Mutating a nanobody against a DUF5615 protein

The target is a bacterial DUF5615 domain-containing protein: MKFLIDMPLSPTLSRWLTETGHDAVHASEVGLHAASDSKIIERARRETRTVVTADLDYPRLIAAAGSDSPSLILFRGGSWTEAGVRTRLAEILSALTEDEIQGSIITVDRDRVRRRRLPIA

The starting nanobody, numbered sequentially along its chain, is: QVQLQESGGGLVQPGSSLRLSCAASGFNFEYFSMAWVRQAPGKGPEWVSSILDDGSRIWYATSVKGRFSISRDNPSKTLYLQMNSLRPEDSAVYYCARGLIFPLHHEIAYRGQGTQVTVSS

The predicted pose of the binder on its target:
């Protein structure tokens, strides 16, 4: 799968994803270290990348555009360690196929993983 | 507002069948994965089964696999759980949950009053 890792999350996550056979970039690696959320979303949509973020504004921004992309994996609740994010992301990629993630928002809370299809009406 | 209303529980003998329903309103039901969760007295919530928004993928807890069947009818905004070969250990209050794919902990959000299932030995 193709990923774009947002700035609040570690560049080590993109390295781990790449080492496990994915096409992952961190926002800092592609000139987006100071970019707005809207710029991150636009880049991910253009390159068909799933955004991985902890920023709670992303669902609202995607909803405002009325779009069915980009796909989003959102870590909620704060206090996520690098290892914690990696563990949950590995569980999601093991449990769901690429087709099931595409066009969806996957929300990762402390106690559960939830999914809804885009667009947000 | 999001509303979920469970029904169809009852008092039955071991080996019996029951069909639970969950009527949903206040959101675009067809865009959300759905799940059943149960809670026995003095125990934490236990995930039972999940189904994708379009019904294309279904998961079951090991404890119910082969006996329970989850389904959904998107036009009527209703989620179902067919429970066959009921056992005393299936006795619990059953809740439906919006968006849930799989739990990470024993916590439930967005649930109604639940419906009581009692299997007397």
């Amino acid at each position: 799968m193709k990923f774009l890792i947002d700035m609040p999350l570690s560049p080590t996550l993109s390295r781990w994803l790449t080492e496990t056979g994915h096409d992952a970039v961190h926002a800092s690696e592609v000139g987006l270290h100071a970019a707005s959320d809207s710029k991150i979303i636009e880049r991910a949509r253009r390159e068909t990348r799933t955004v991985v973020t902890a920023d709670l504004d992303y669902p609202r921004l995607i909803a405002a555009a009325g779009s069915d992309s980009p796909s989003l994996i959102l870590f909620r609740g704060g206090s996520w360690t690098e290892a914690g994010v990696r563990t949950r992301l590995a569980e999601i990629l093991s449990a769901l196929t690429e087709d099931e993630i595409q066009g969806s928002i996957i929300t990762v809370d402390r106690d559960r993983v939830r999914r809804r299809r885009l667009p947000i009406a | 507002q999001v509303q979920l209303q469970e029904s169809g529980g009852g008092l039955v003998q071991p080996g019996s069948s029951l069909r639970l329903s969950c009527a949903a309103s206040g959101f675009n039901f067809e865009y959300f994965s759905m799940a059943w969760v149960r809670q026995a007295p003095g125990k934490g919530p236990e995930w039972v089964s999940s189904i994708l928004d379009d019904g294309s993928r279904i998961w079951y807890a090991t404890s119910v696999k082969g006996r329970f069947s989850i389904s959904r009818d998107n036009p009527s905004k209703t989620l179902y759980l067919q429970m066959n070969s009921l056992r005393p250990e299936d006795s619990a209050v059953y809740y439906c949950a919006r968006g849930l794919i799989f739990p990470l902990h024993h916590e439930i959000a967005y649930r109604g009053q639940g419906t009581q299932v009692t299997v007397s030995s």

Every structure and every change in binding here comes from computation, not from the bench.

Round 1. We mutate the binder's Asn28 to Asp and Leu52 to Tyr, and predicted binding is diminished. Asn28, in CDR1, only grazes the target's Ala121, while Leu52, in CDR2, rests against its Glu100 and Arg115. The mutant cannot be placed reliably on the target. A tyrosine ring may crowd that spot, but we cannot separate the two mutations.

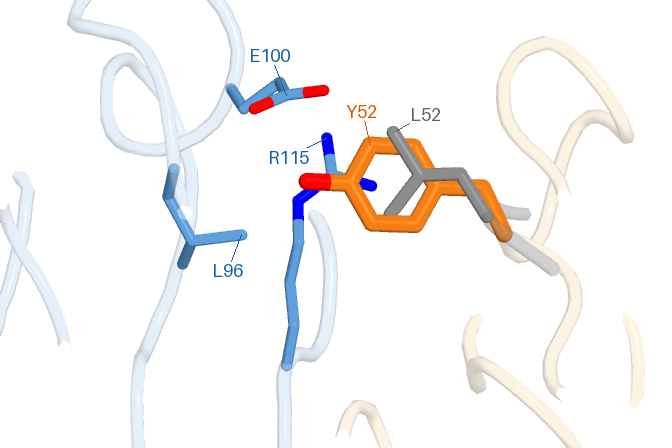
Leu52 to Tyr, with the old side chain in gray, the new one in orange, and target residues Leu96, Glu100 and Arg115 in blue. Dashes in these pictures mark polar contacts in a single prediction; a bond that most other predictions lack is treated as absent in the text.

Round 2. If we change the binder's Ala109 to Glu, the complex is expected to form less readily. This CDR3 alanine just brushes the target's Arg112. An acid near an arginine sounds attractive, yet no dependable bound structure emerges, and so light a contact does not explain the loss.

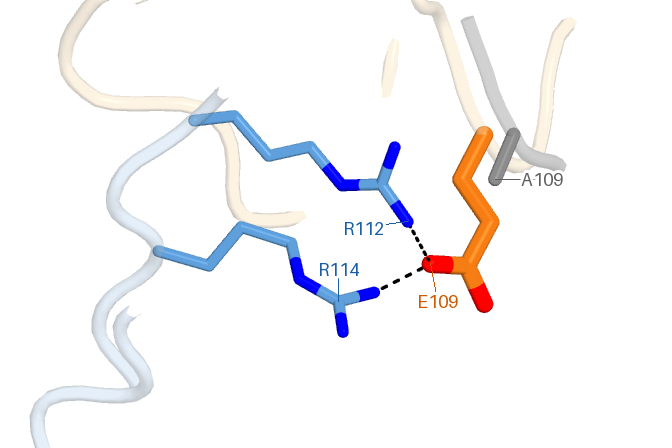
Ala109 to Glu, beside the target's Arg112 and Arg114.

Round 3. Leu104 to Lys, in CDR3, is a predicted loss for binding. The leucine nestles against the target's Arg88, Arg110, Asp111, Arg112 and Val113, and its backbone hydrogen-bonds to that of Asp111. The lysine's contacts are uncertain, but a positive charge is plausibly unwelcome among those arginines.

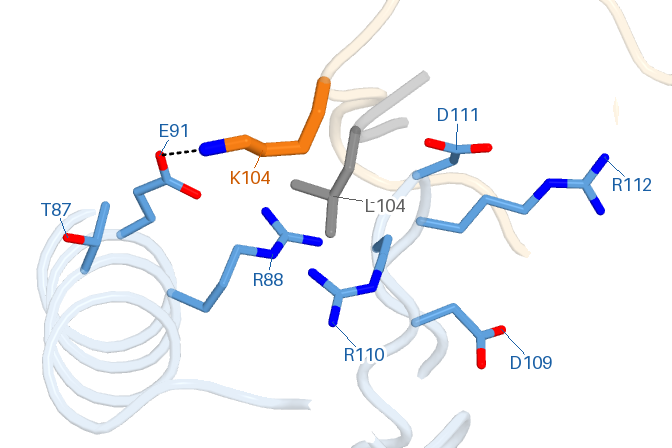
Leu104 to Lys, among target residues including Arg88, Arg110, Asp111 and Arg112.

Round 4. Following Leu104 to Asn, the nanobody is predicted to bind more weakly, again with no trustworthy placement. Asparagine is neutral, so charge cannot be the whole story. Leucine probably supplies a nonpolar surface that fits against the target's Val113 and the carbon stems of its arginines.

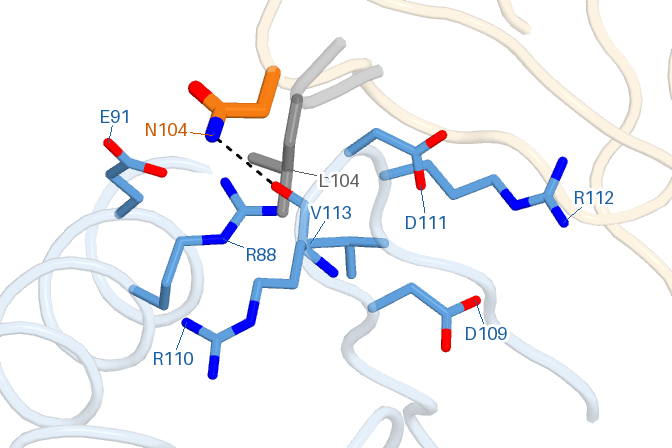
Leu104 to Asn, with the target's Arg88, Glu91 and Asp109 through Val113.

Round 5. Ser33 to Arg with Phe102 to Tyr: the computed call is worse. Ser33, in CDR1, pairs backbone to backbone with the target's Arg115. Phe102, in CDR3, does the same with Val113 and lies against Ile92, Ala95 and Val113. The new contacts are unresolved, and either mutation could be responsible. The starting design is still the incumbent.

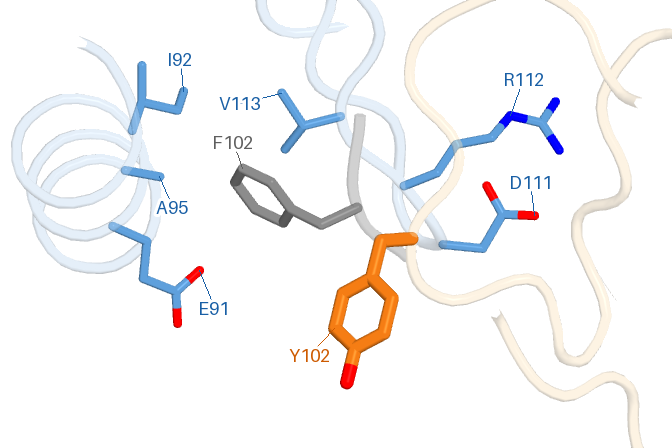
Phe102 to Tyr, laid onto the earlier design's pose, near the target's Ile92, Ala95 and Val113.

Round 6. We mutate Phe32 to Tyr, in CDR1, and predicted binding is enhanced. The phenylalanine leans on the target's Arg116. Tyrosine keeps that contact and adds a hydrogen bond to the same residue, which likely accounts for the gain: arginine can both lie against a ring and donate to a hydroxyl. This mutant becomes the incumbent.

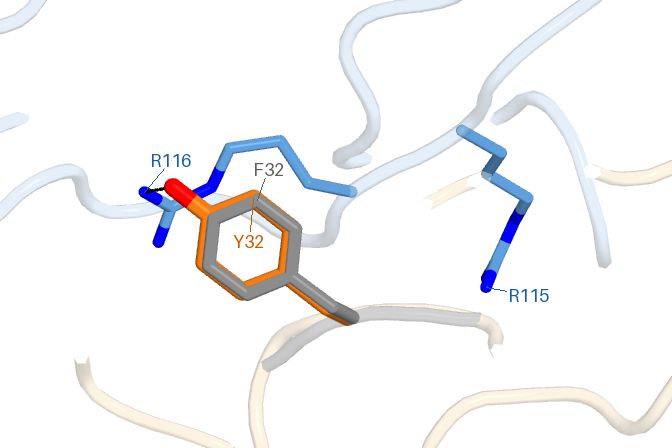
Phe32 to Tyr, beside the target's Arg115 and Arg116.

Round 7. If the incumbent's Leu104 goes to Arg, the complex is expected to form far less readily. No reliable arrangement replaces the leucine's fit between the target's Arg88 and Val113. As with lysine and asparagine, we are probably paying for lost nonpolar packing, here perhaps with charge repulsion on top.

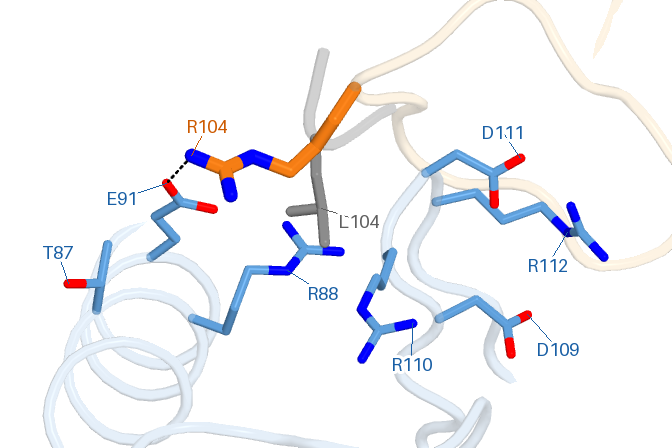
Leu104 to Arg, among target residues including Arg88, Arg110 and Arg112.

Round 8. Asp53 to Tyr with Leu104 to Tyr is a large predicted loss for binding. Asp53, in CDR2, forms salt bridges with the target's Arg115 and Arg117, which a neutral tyrosine cannot do. A ring may also be too bulky for the leucine's site. With the mutant's placement uncertain, we cannot apportion the blame.

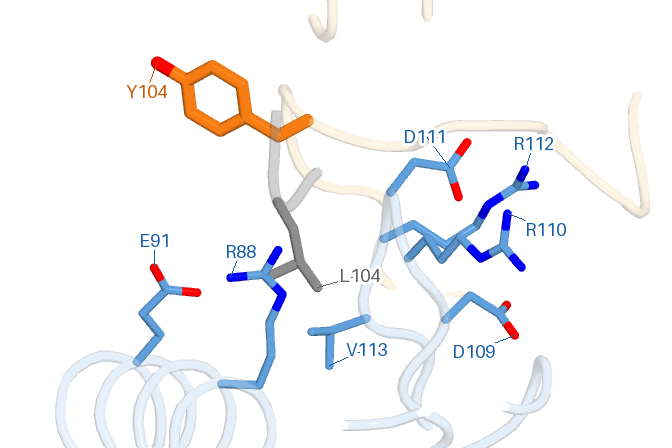
Leu104 to Tyr, laid onto the earlier design's pose, near the target's Arg88 and Asp109 through Val113.

Round 9. Following Ser33 to Arg and Phe102 to Trp, modelled binding is much weaker, and no clear complex emerges. Arginine would bring bulk and positive charge next to the target's Arg115, while tryptophan may overfill the patch formed by Ile92, Ala95 and Val113. Either could be enough.

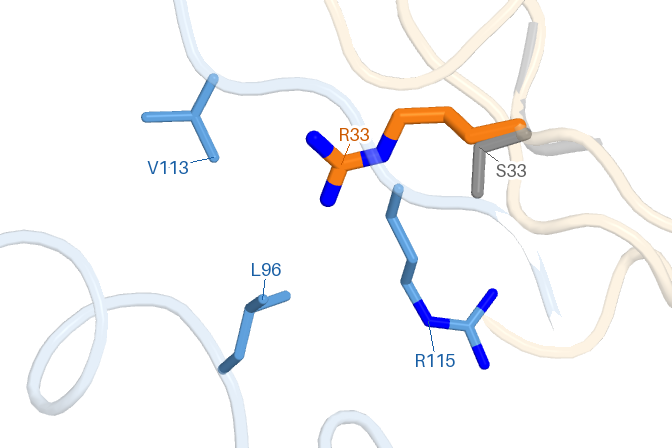
Ser33 to Arg, laid onto the earlier design's pose, near the target's Leu96, Val113 and Arg115.

Round 10. Leu104 to Lys, now on the binder carrying Tyr32: the computed call is far worse. Once again the mutant finds no convincing position on the target. The hydrogen bond gained in CDR1 apparently cannot make up for disturbing the leucine's packing in CDR3.

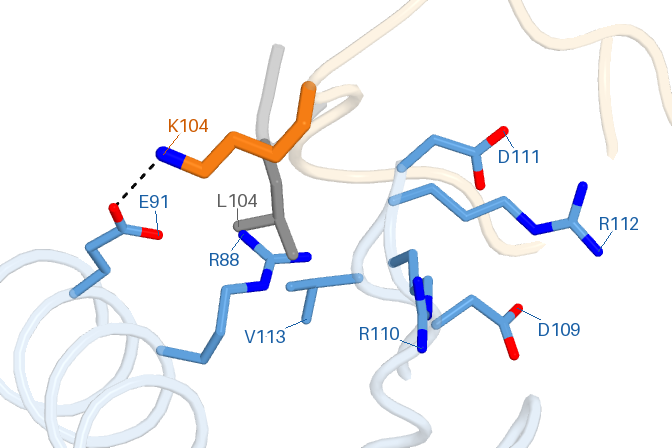
Leu104 to Lys, with the target's Arg88, Glu91 and Asp109 through Val113.

Round 11. We mutate the binder's Phe102 to Tyr on its own, and predicted binding is greatly diminished. We have no dependable new contacts to read, but compare round 6. There the added hydroxyl meets an arginine; here it would sit among the target's Ile92, Ala95 and Val113, where it presumably sheds water without finding a partner.

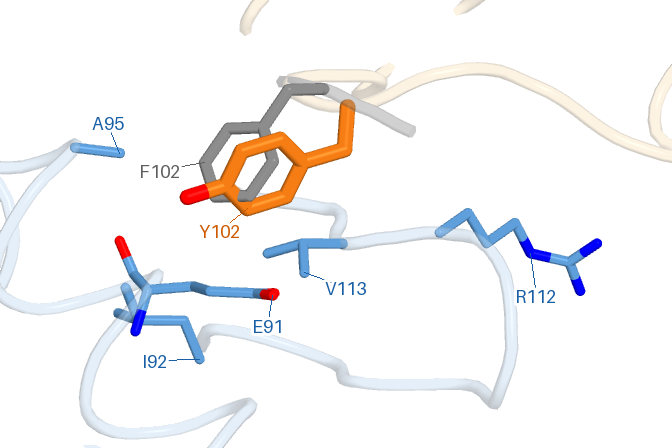
Phe102 to Tyr, beside target residues including Ile92, Ala95 and Val113.

Round 12. If we change Trp59 to Gln and Gly99 to Tyr, the complex is expected to form much less readily. Trp59, in CDR2, covers the target's Leu96, and Gly99, in CDR3, hydrogen-bonds backbone to backbone with its Arg115. Glutamine offers less nonpolar surface, and tyrosine could push the backbones apart. The mutant's structure is too uncertain to tell us which matters.

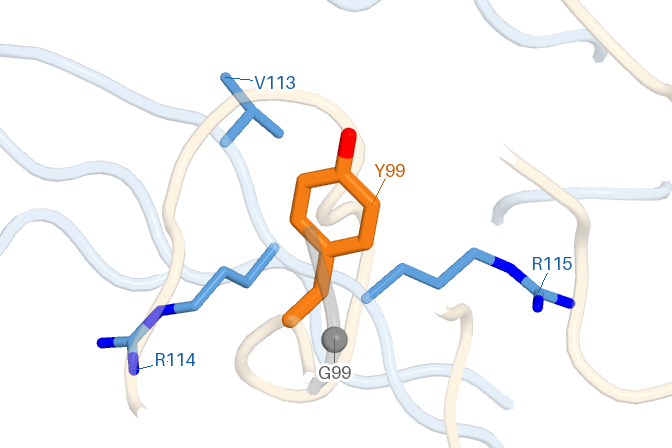
Gly99 to Tyr, laid onto the earlier design's pose, near the target's Val113, Arg114 and Arg115.

Round 13. Gly99 to Arg with Leu104 to Ile is a large predicted loss for binding, leaving no credible bound arrangement. The original residues pair with the target's backbone at Arg115 and Asp111, respectively. Arginine may crowd or repel Arg115, and isoleucine branches closer to the backbone than leucine does. Whether isoleucine alone would be tolerated remains open.

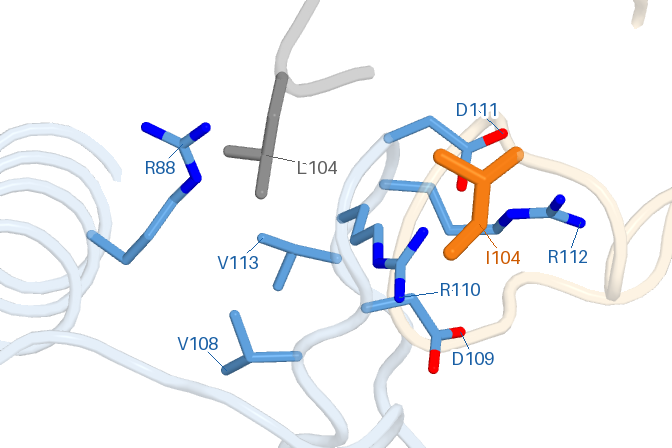
Leu104 to Ile, laid onto the earlier design's pose, near the target's Arg88 and Val108 through Val113.

Round 14. Following Leu52 to Glu and Glu107 to Asn, the nanobody is predicted to bind far more weakly. Glu107, in CDR3, only skims the target's Asp111, whereas Leu52 sits against its Glu100 and Arg115. Putting an acid beside Glu100 is the natural suspect, but that mutation is not isolated and the new contacts are unknown.

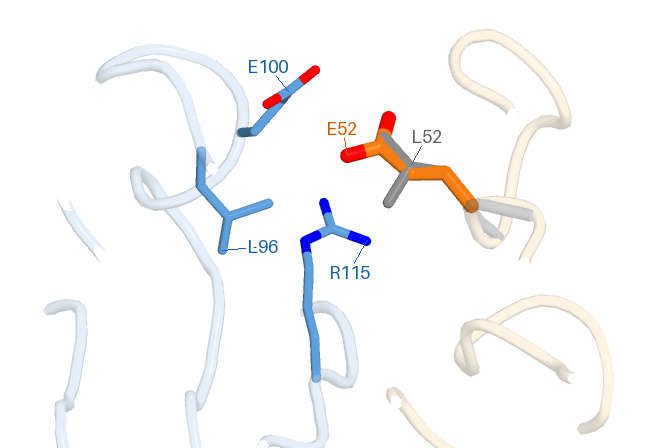
Leu52 to Glu, laid onto the earlier design's pose, near the target's Leu96, Glu100 and Arg115.

Round 15. Asn28 to Asp with His106 to Arg: the computed call is far better. Where the asparagine only grazes the target's Ala121, the aspartate forms a salt bridge with its Arg116. Position 106, in CDR3, makes no lasting target contact before or after, though the binder's nearby Ile108 now rests on the target's Asp111. The salt bridge is an appealing explanation, but Asp28 is also part of the losing pair in round 1, and neither mutation is tested alone. We carry both into the new incumbent.

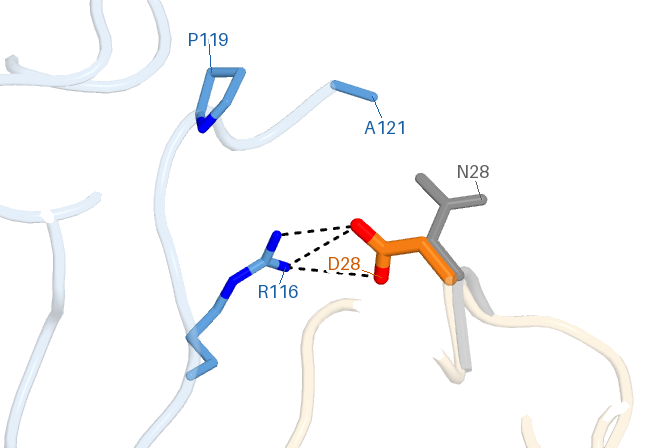
Asn28 to Asp, beside the target's Arg116, Pro119 and Ala121.

Round 16. We mutate the binder's Asp53 to Ser, and predicted binding is sharply diminished, with no well-defined complex. Serine is small, so crowding is unlikely. Like the tyrosine in round 8, it lacks the charge for salt bridges with the target's Arg115 and Arg117, which suggests that the charge is what matters.

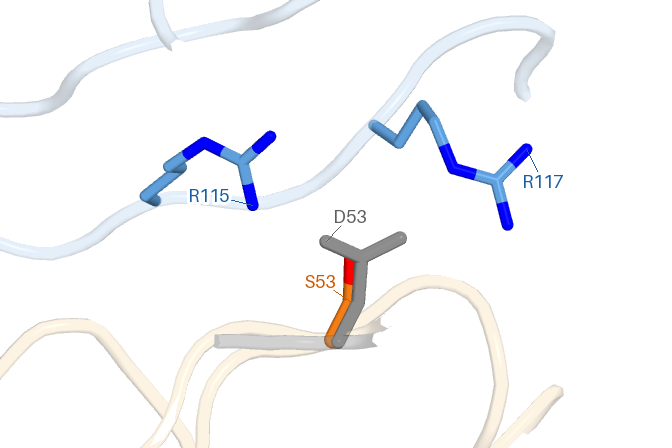
Asp53 to Ser, laid onto the earlier design's pose, near the target's Arg115 and Arg117.

Round 17. If we change His105 to Arg, in CDR3, the complex is expected to form more readily. Both residues lie against the target's Asp111, but the histidine's backbone pairing with Asp111 gives way to a hydrogen bond to the backbone of Arg110. A positive charge near the aspartate may help. Still, histidine also bonds to Arg110 in the starting design, so the contacts do not fully explain the gain. We keep the mutation.

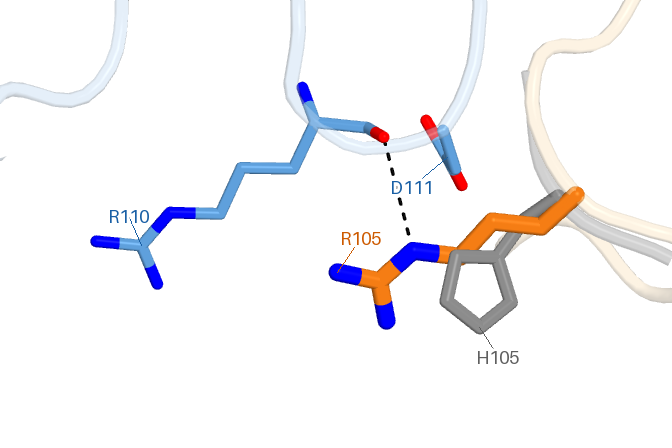
His105 to Arg, beside the target's Arg110 and Asp111.

Our best design therefore carries Asn28 to Asp, Phe32 to Tyr, His105 to Arg and His106 to Arg. Its interface is modelled with confidence, and it is predicted to bind far better than the start.

Its sequence is: QVQLQESGGGLVQPGSSLRLSCAASGFDFEYYSMAWVRQAPGKGPEWVSSILDDGSRIWYATSVKGRFSISRDNPSKTLYLQMNSLRPEDSAVYYCARGLIFPLRREIAYRGQGTQVTVSS

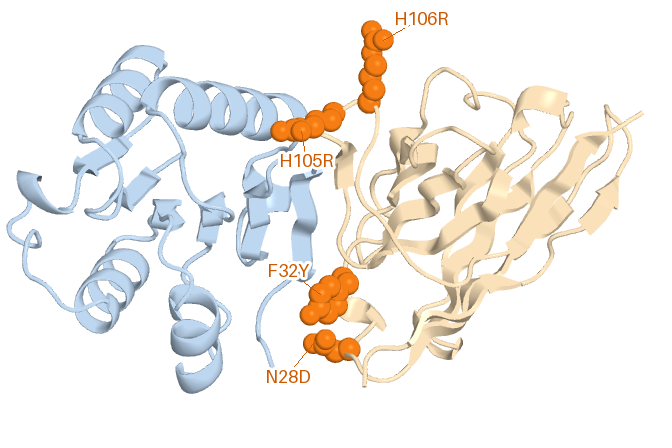
The whole final complex, with the target in pale blue, the binder in pale orange, and the side chains that differ from the start as orange spheres.

So what does this target want? The predictions favor a binder that pairs with its arginine-rich strand and the adjoining loop, from Asp111 to Arg117. Our nanobody does that through the backbones of Tyr31, Ser33, Gly99, Ile101, Phe102 and Leu104.

Facing the target's arginines, they favor acids and hydrogen-bonding rings: aspartate at binder position 53 for Arg115 and Arg117, and tyrosine at 32 for Arg116. Aspartate at 28 also reaches Arg116, though its benefit appears only together with arginine at 106. Arginine suits position 105, beside the target's Asp111. At 102 and 104, the preference is for nonpolar side chains, phenylalanine and leucine.

The predictions advise against a hydroxyl on the ring at binder position 102, a polar or positive residue at 104, losing the charge at 53, and glutamate at 109. More tentatively, since these positions change only in pairs, they favor keeping 33 and 99 small, and 52 and 59 hydrophobic.